The target is elongation factor 1-beta from a Euryarchaeota archaeon.

Target sequence: MPRPIRFVSMSGLFLHRAVRCAMGSVAVTFRIMPDDADTDLESIRSRVRSTLGSALRDLREQPVAFGLKAILAVAVVSDASGGSDPLEQSLAAIPGVGSVETVDVTLI

Starting nanobody, numbered sequentially along the chain: QVQLQESGGGLVQAGGSLRLSCAASGSSISDNLVTWYRQAPGKQREWVATMLPDGNAVYASSVEGRFTLSRDNAKNTVYLQMNSLKPEDTAVYYCNLDARDGGYWGQGTQVTVSS

All structures and binding effects described here are computed estimates, and it would take experiments to confirm them.

The first variant carries Asp98→Tyr in CDR3 and is predicted to bind far more weakly than the starting design. The aspartate rests against target Val77 and Ser78, on a strand, and hydrogen-bonds to both the backbone and side chain of the serine. With tyrosine, the nanobody has no reliable placement on the target, so we can only infer that the ring is too bulky or cannot make up for those bonds. Asp98 stays.

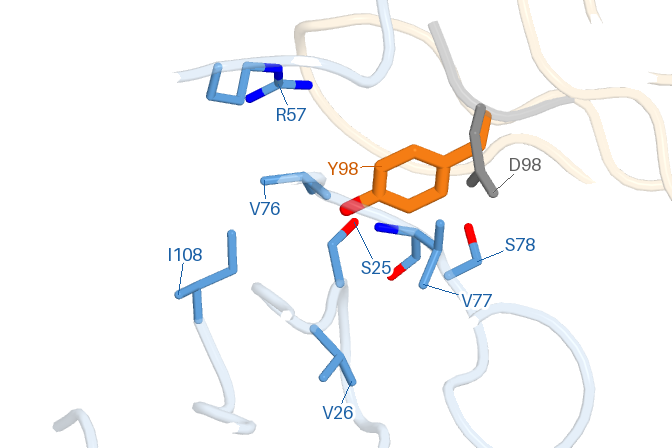
Asp98→Tyr laid onto the earlier pose near target Val77 and Ser78, with the old side chain gray, the new one orange and target residues blue. Each close-up shows one of several predicted models, with close polar atoms joined by dashes; the discussion ignores those that don't recur across predictions.

Leu33→Ile, in CDR1, ranks higher. The leucine touches target Ala55 and Leu87, whereas the isoleucine keeps only Ala55, but the nanobody shifts and its framework Trp105 now meets target Ala80. Moving the side chain's branch closer to the backbone may let the whole binding face settle more comfortably. This variant becomes the working design.

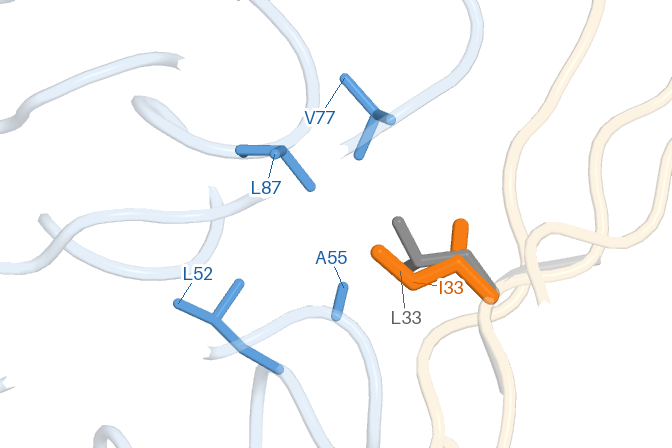
Leu33→Ile near target Ala55 and Leu87, with the old binder laid onto the new pose.

Combining Asn96→Glu and Gly103→Tyr in CDR3 has a strongly negative predicted effect. Position 96 keeps its hydrogen bond to target Ser78. Where the glycine only grazed that serine, the tyrosine lies against target Met23, Ser25, Val77 and Ser78 and adds hydrogen bonds. The pose shifts, however, and although binder Thr35 reaches target Ser81, binder Ile33, Pro53 and Asp98 lose their packing against target Ala55, Thr51 and Val77, respectively. The local gains seem to cost a better fit elsewhere, though neither mutation can be blamed individually. Both are dropped.

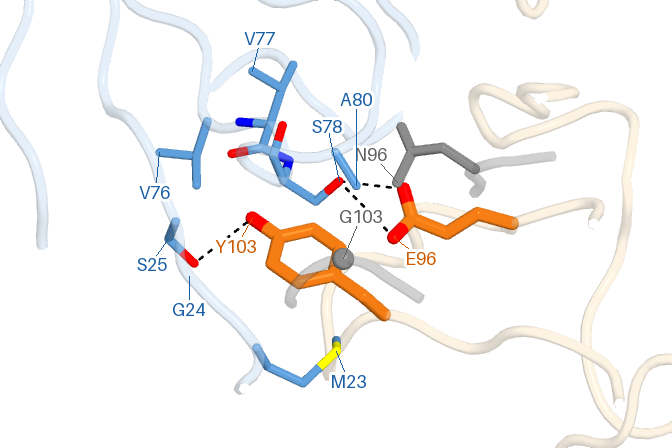
Gly103→Tyr and Asn96→Glu, with target Met23, Ser25, Val77 and Ser78.

With Arg100→Met in CDR3, the nanobody is predicted to bind worse. The arginine packs against target Arg57, putting two positive charges close together. Methionine removes that pairing, preserves the packing and backbone hydrogen bond, and also touches target Ser54, while binder Thr50 gains target Pro86. These contacts look favorable and do not explain the result. The working design keeps its arginine.

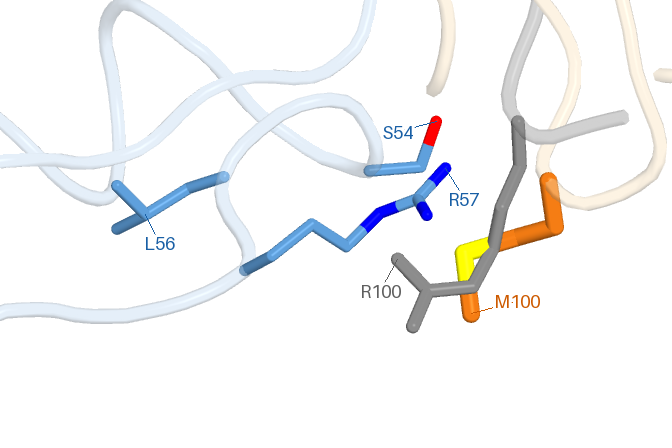
Arg100→Met beside target Ser54, Leu56 and Arg57.

Asp31→Tyr in CDR1, together with Asp98→Glu in CDR3, ranks far lower. Position 31 bonds to target Ser54 through its backbone before and after. Glu98 retains the bonds to target Ser78, trades packing on that serine for Val76, and adds a backbone bond to Ser54. Elsewhere, binder Tyr37 loses target Ala80 and binder Trp105 loses target Met23. The longer acid may disturb how the framework sits, but the tyrosine could also contribute, and neither is kept.

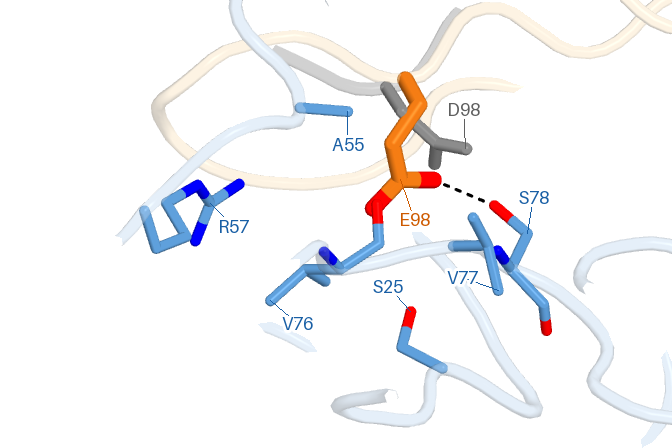
Asp98→Glu alongside target Val76, Val77 and Ser78.

For Tyr104→Gln in CDR3, the predicted effect is large and negative. Neither side chain makes a lasting contact with the target, yet the interface changes. Binder Asp54 loses its backbone bond to target Ser50 and binder Asp98 its packing on target Ser78, while binder Thr50, Arg100 and Gly102 gain contacts. Perhaps the tyrosine supports the shape of CDR3 from within the nanobody. It remains in place.

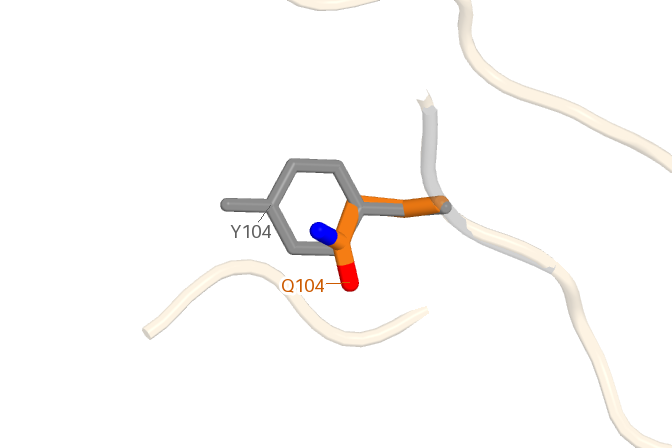
Tyr104→Gln, with the old binder laid onto the new pose and no target residue near enough to draw.

In CDR2, the pair Pro53→Ala and Asp54→Asn is predicted to bind more tightly. The proline lies against target Thr51, Leu52 and Gly53, and alanine exchanges that packing for a backbone-to-backbone hydrogen bond with Thr51. Proline has no amide hydrogen to donate, so freeing this backbone group is a plausible benefit. Asn54 keeps the aspartate's bonds to target Ser50 and Thr51 and adds packing on Ser50. Binder Ile33 moves from target Ala55 to target Leu52, and the binder's own Leu52 gains target Thr51 and Ser90. The two mutations enter the working design together, their contributions unresolved.

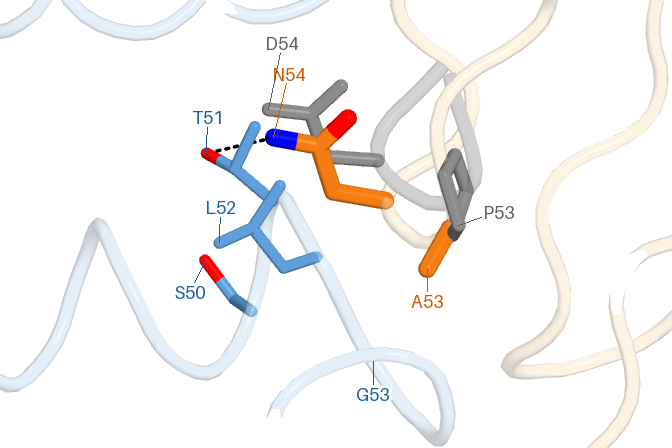
Pro53→Ala and Asp54→Asn beside target Ser50, Thr51, Leu52 and Gly53.

A variant with Ala53→Ser and Asn54→Thr in CDR2 and Gly103→Leu in CDR3 ranks much lower. In the working design, the CDR2 pair bonds to target Ser50 and Thr51, and the glycine just brushes target Ser25 and Ser78. The new complex is too uncertain to read. A branched threonine could distort the CDR2 turn, or leucine could crowd the target strands, and all three mutations are discarded.

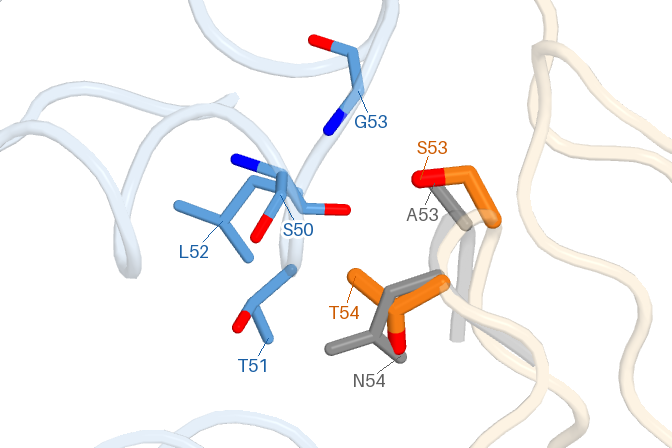
Ala53→Ser and Asn54→Thr laid onto the earlier pose, along target Ser50 through Gly53.

Ile33→Ala in CDR1 is predicted to bind much more weakly. The isoleucine contacts target Leu52, and trimming it to a methyl group leaves no dependable pose. Since both leucine and isoleucine support an interface here, the position probably needs a sizeable hydrophobic side chain. Ile33 is retained.

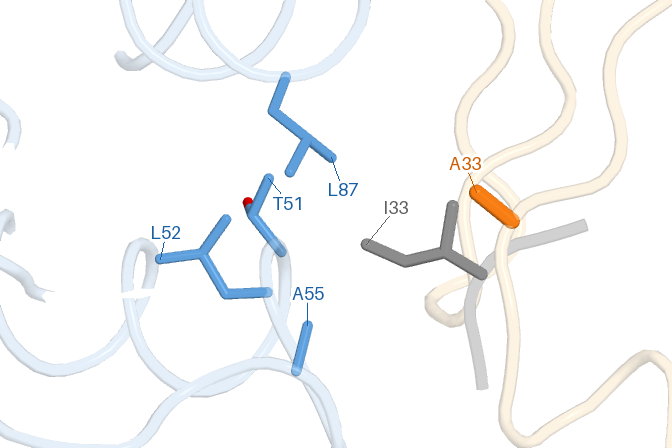
Ile33→Ala, with target Leu52, Ala55 and Leu87.

The predicted effect of Leu52→Arg in CDR2 with Asn96→Lys in CDR3 is sharply negative. Binder Leu52 sits against target Thr51 and Ser90, both on helices, and binder Asn96 hydrogen-bonds to target Ser78. The variant cannot be placed with confidence. Long, charged side chains may be costly to bury at either site, and the working design takes neither.

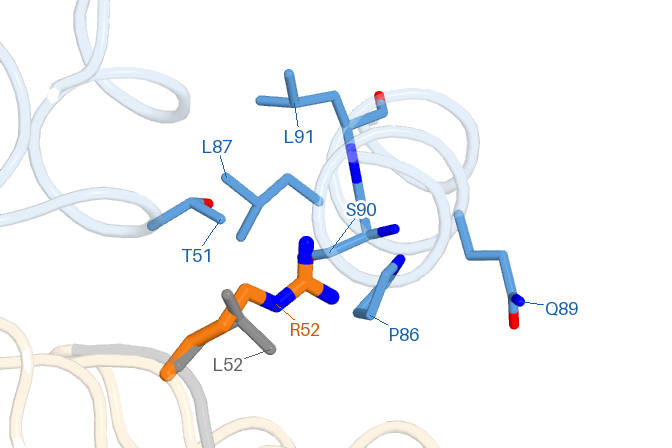
Binder Leu52→Arg laid onto the earlier pose near target Thr51, Pro86 and Ser90.

Ala53→Val in CDR2, combined with Asp98→Leu and Arg100→Tyr in CDR3, is predicted to bind better. Valine keeps the backbone bond to target Thr51 and recovers the packing on target Leu52 and Gly53 that proline had. Leu98 gives up the aspartate's hydrogen bonds to target Ser78 and lies against Val76 and Val77, natural partners for an aliphatic side chain. Tyr100 still packs against target Arg57, now without the like charge, and its backbone bonds to target Ser54 instead of Arg57.

Around these sites, binder Ile33 gains target Leu87 and binder Tyr37 gains target Gly83, while binder Asn32 loses its bond to target Ser54. Better hydrophobic matching and less repulsion are reasonable explanations, but no single mutation can take the credit, and Arg100→Met suggests that removing the charge is not sufficient. All three are carried into the working design.

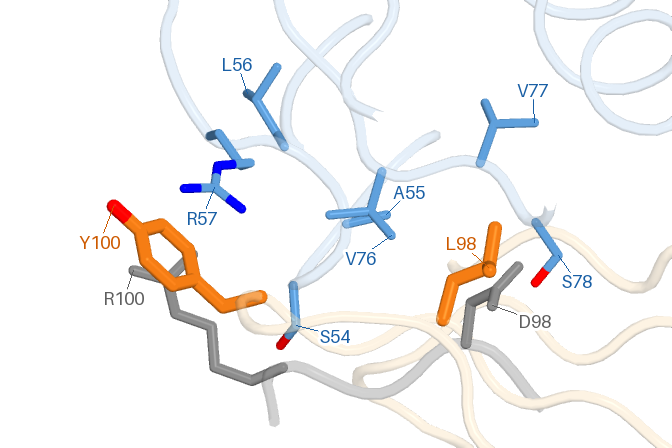
Asp98→Leu and Arg100→Tyr, with target Ser54, Arg57, Val76 and Val77.

Gly102→Lys in CDR3 ranks far lower. The glycine skims target Ser25, Val76 and Ile108, and lysine manages only a glancing contact with Ser25. Despite some gains in the CDRs, the binder's framework loses the backbone-to-backbone bonds from Arg45 and Trp47 to target Ser81, as well as the packing of Tyr37 on target Gly83. Glycine may allow a loop shape that keeps the framework seated, and it stays.

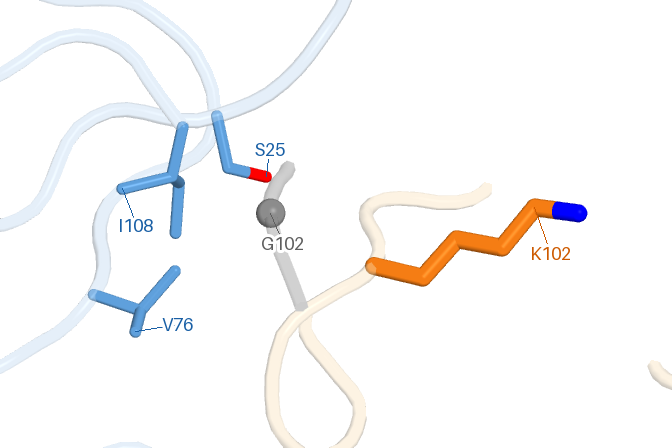
Gly102→Lys near target Ser25, Val76 and Ile108.

With Tyr100→Gln in CDR3, the nanobody is predicted to bind far worse. The ring that lay against target Arg57 is gone, and no convincing pose emerges. Glutamine and methionine are both neutral and flexible, and both rank below the residue they replace, which suggests that a broad, flat group, such as an aromatic ring or a guanidinium, suits Arg57. Tyr100 is kept.

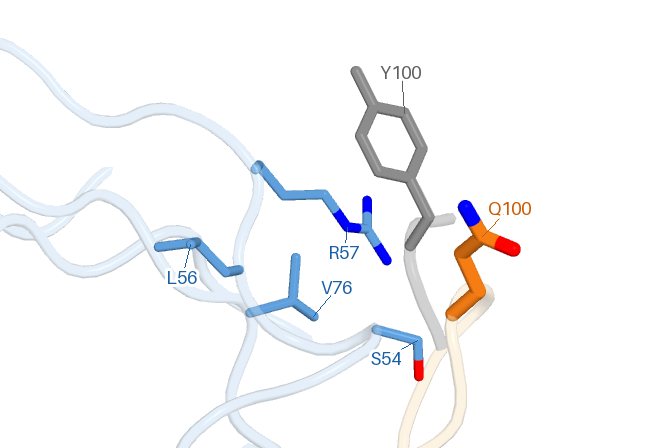
Tyr100→Gln beside target Ser54 and Arg57.

Gly103→Thr, also in CDR3, has a large negative predicted effect. The glycine's backbone hydrogen-bonds to target Ser25, whereas the threonine variant has no trustworthy placement. Because this mutation comes alone, it points directly to position 103, where there may be little room for a side chain or a need for glycine's unusual backbone angles. The working design is unchanged.

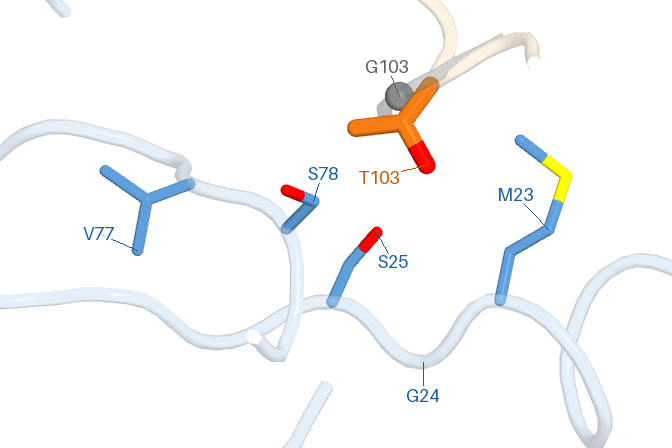
Gly103→Thr, with target Met23, Ser25, Val77 and Ser78.

The variant pairing Leu52→Trp in CDR2 with Gly102→Glu in CDR3 is predicted to bind far more weakly. It replaces the leucine lying against target Thr51 and Ser90 and the glycine near target Ser25, and its own contacts cannot be assigned reliably. The indole may be too large, or glutamate may disturb the loop as lysine seemed to. Neither goes forward.

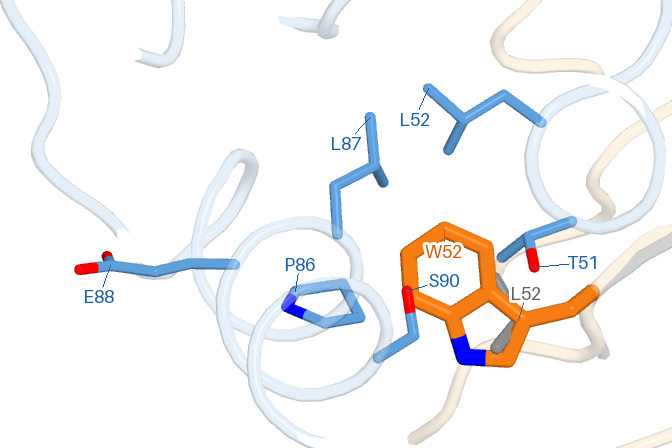
Binder Leu52→Trp laid onto the earlier pose near target Thr51, Leu87 and Ser90.

Asn32→Ser in CDR1, with Leu52→His and Val53→Asn in CDR2, ranks much lower. Asn32 has only a marginal contact with target Ser54, but the other two residues supply nonpolar packing on target Thr51 through Gly53 and Ser90. Making them polar is a plausible cause, although without a well-defined pose this remains a guess. The variant is set aside.

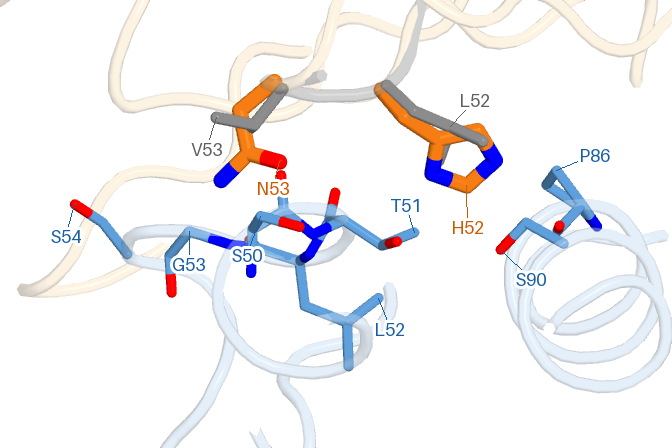
Binder Leu52→His and Val53→Asn laid onto the earlier pose, with target Thr51, Leu52, Gly53 and Ser90.

For Leu52→Ile and Val53→Ser in CDR2 plus Gly103→Phe in CDR3, the predicted effect is strongly negative. The original residues hold target Thr51 through Gly53, Ser90 and Ser25, and the variant's arrangement is too uncertain for comparison. Losing Gly103 might be enough, judging from threonine, but altered CDR2 packing could add to the cost. None of these mutations is adopted.

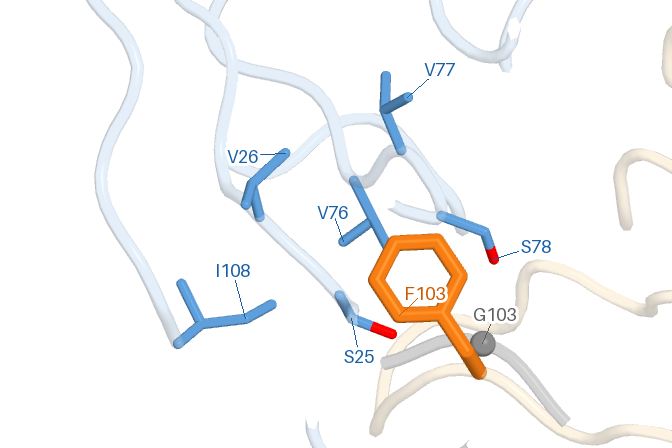
Gly103→Phe laid onto the earlier pose near target Ser25, Val76 and Ser78.

With Leu98→Phe, Tyr100→Ser and Gly103→Asn, all in CDR3, the nanobody is predicted to bind much worse. These positions meet target Val76 and Val77, Arg57, and Ser25, respectively, and no credible pose survives the change. Each mutation resembles an earlier setback, namely a ring at 98, a smaller polar residue at 100 and a side chain at 103, so any or all could be responsible. They are dropped.

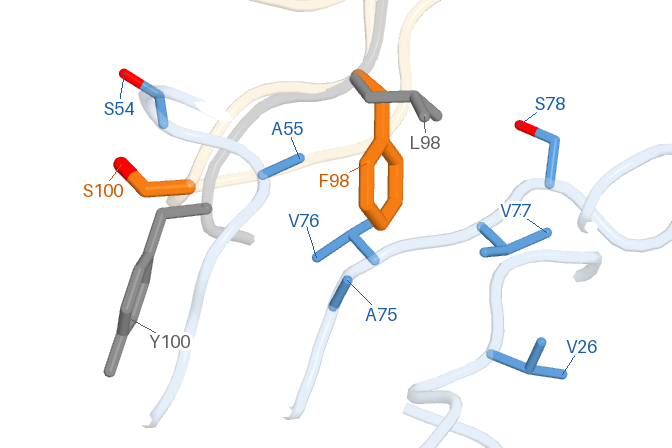
Leu98→Phe and Tyr100→Ser laid onto the earlier pose, with target Ser54, Val76 and Val77.

The best design overall is therefore the working design carrying Leu33→Ile, Pro53→Val, Asp54→Asn, Asp98→Leu and Arg100→Tyr. It ranks far higher than the starting nanobody, and its interface is predicted with confidence.

Final sequence: QVQLQESGGGLVQAGGSLRLSCAASGSSISDNIVTWYRQAPGKQREWVATMLVNGNAVYASSVEGRFTLSRDNAKNTVYLQMNSLKPEDTAVYYCNLLAYDGGYWGQGTQVTVSS

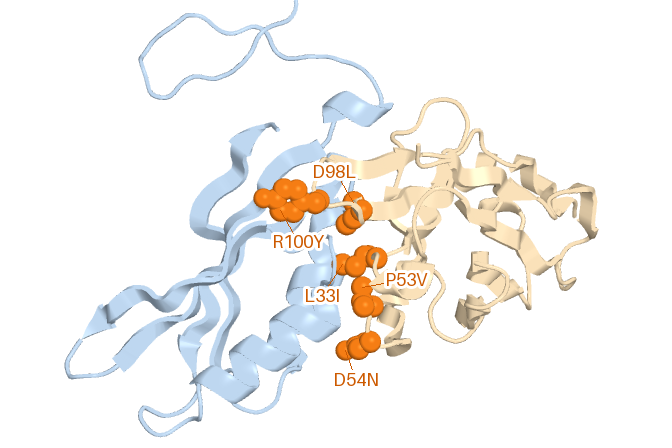
The whole final complex, with the target pale blue, the binder pale orange and the side chains that differ from the start as orange spheres.

Against this target, the predictions favor medium-sized aliphatic side chains surrounded by backbone hydrogen bonds. Binder Ile33 covers target Leu52 and Leu87, binder Leu52 spans target Thr51 and Ser90, and binder Leu98 meets target Val76 and Val77. In CDR2, the favored combination is a small hydrophobic residue with a free backbone amide at 53 and asparagine at 54, bonding to target Thr51 and Ser50. At 100, it is a neutral aromatic ring against target Arg57. The choices at 53, 54 and 98 arrived in groups, so their individual value is less certain.

The rest of the modelled interface relies on hydrogen bonds from binder Asp31 and Asn96 to target Ser54 and Ser78, and on framework Tyr37, Arg45, Trp47 and Trp105 along target Ser78 through Pro86. The predictions favor leaving binder Gly102, Gly103 and Tyr104 alone, however little they appear to touch. They disfavor shrinking position 33, placing a ring at 98 or removing the ring at 100, and, on evidence from combined mutations only, putting charged or aromatic residues at 52 or a charge at 96.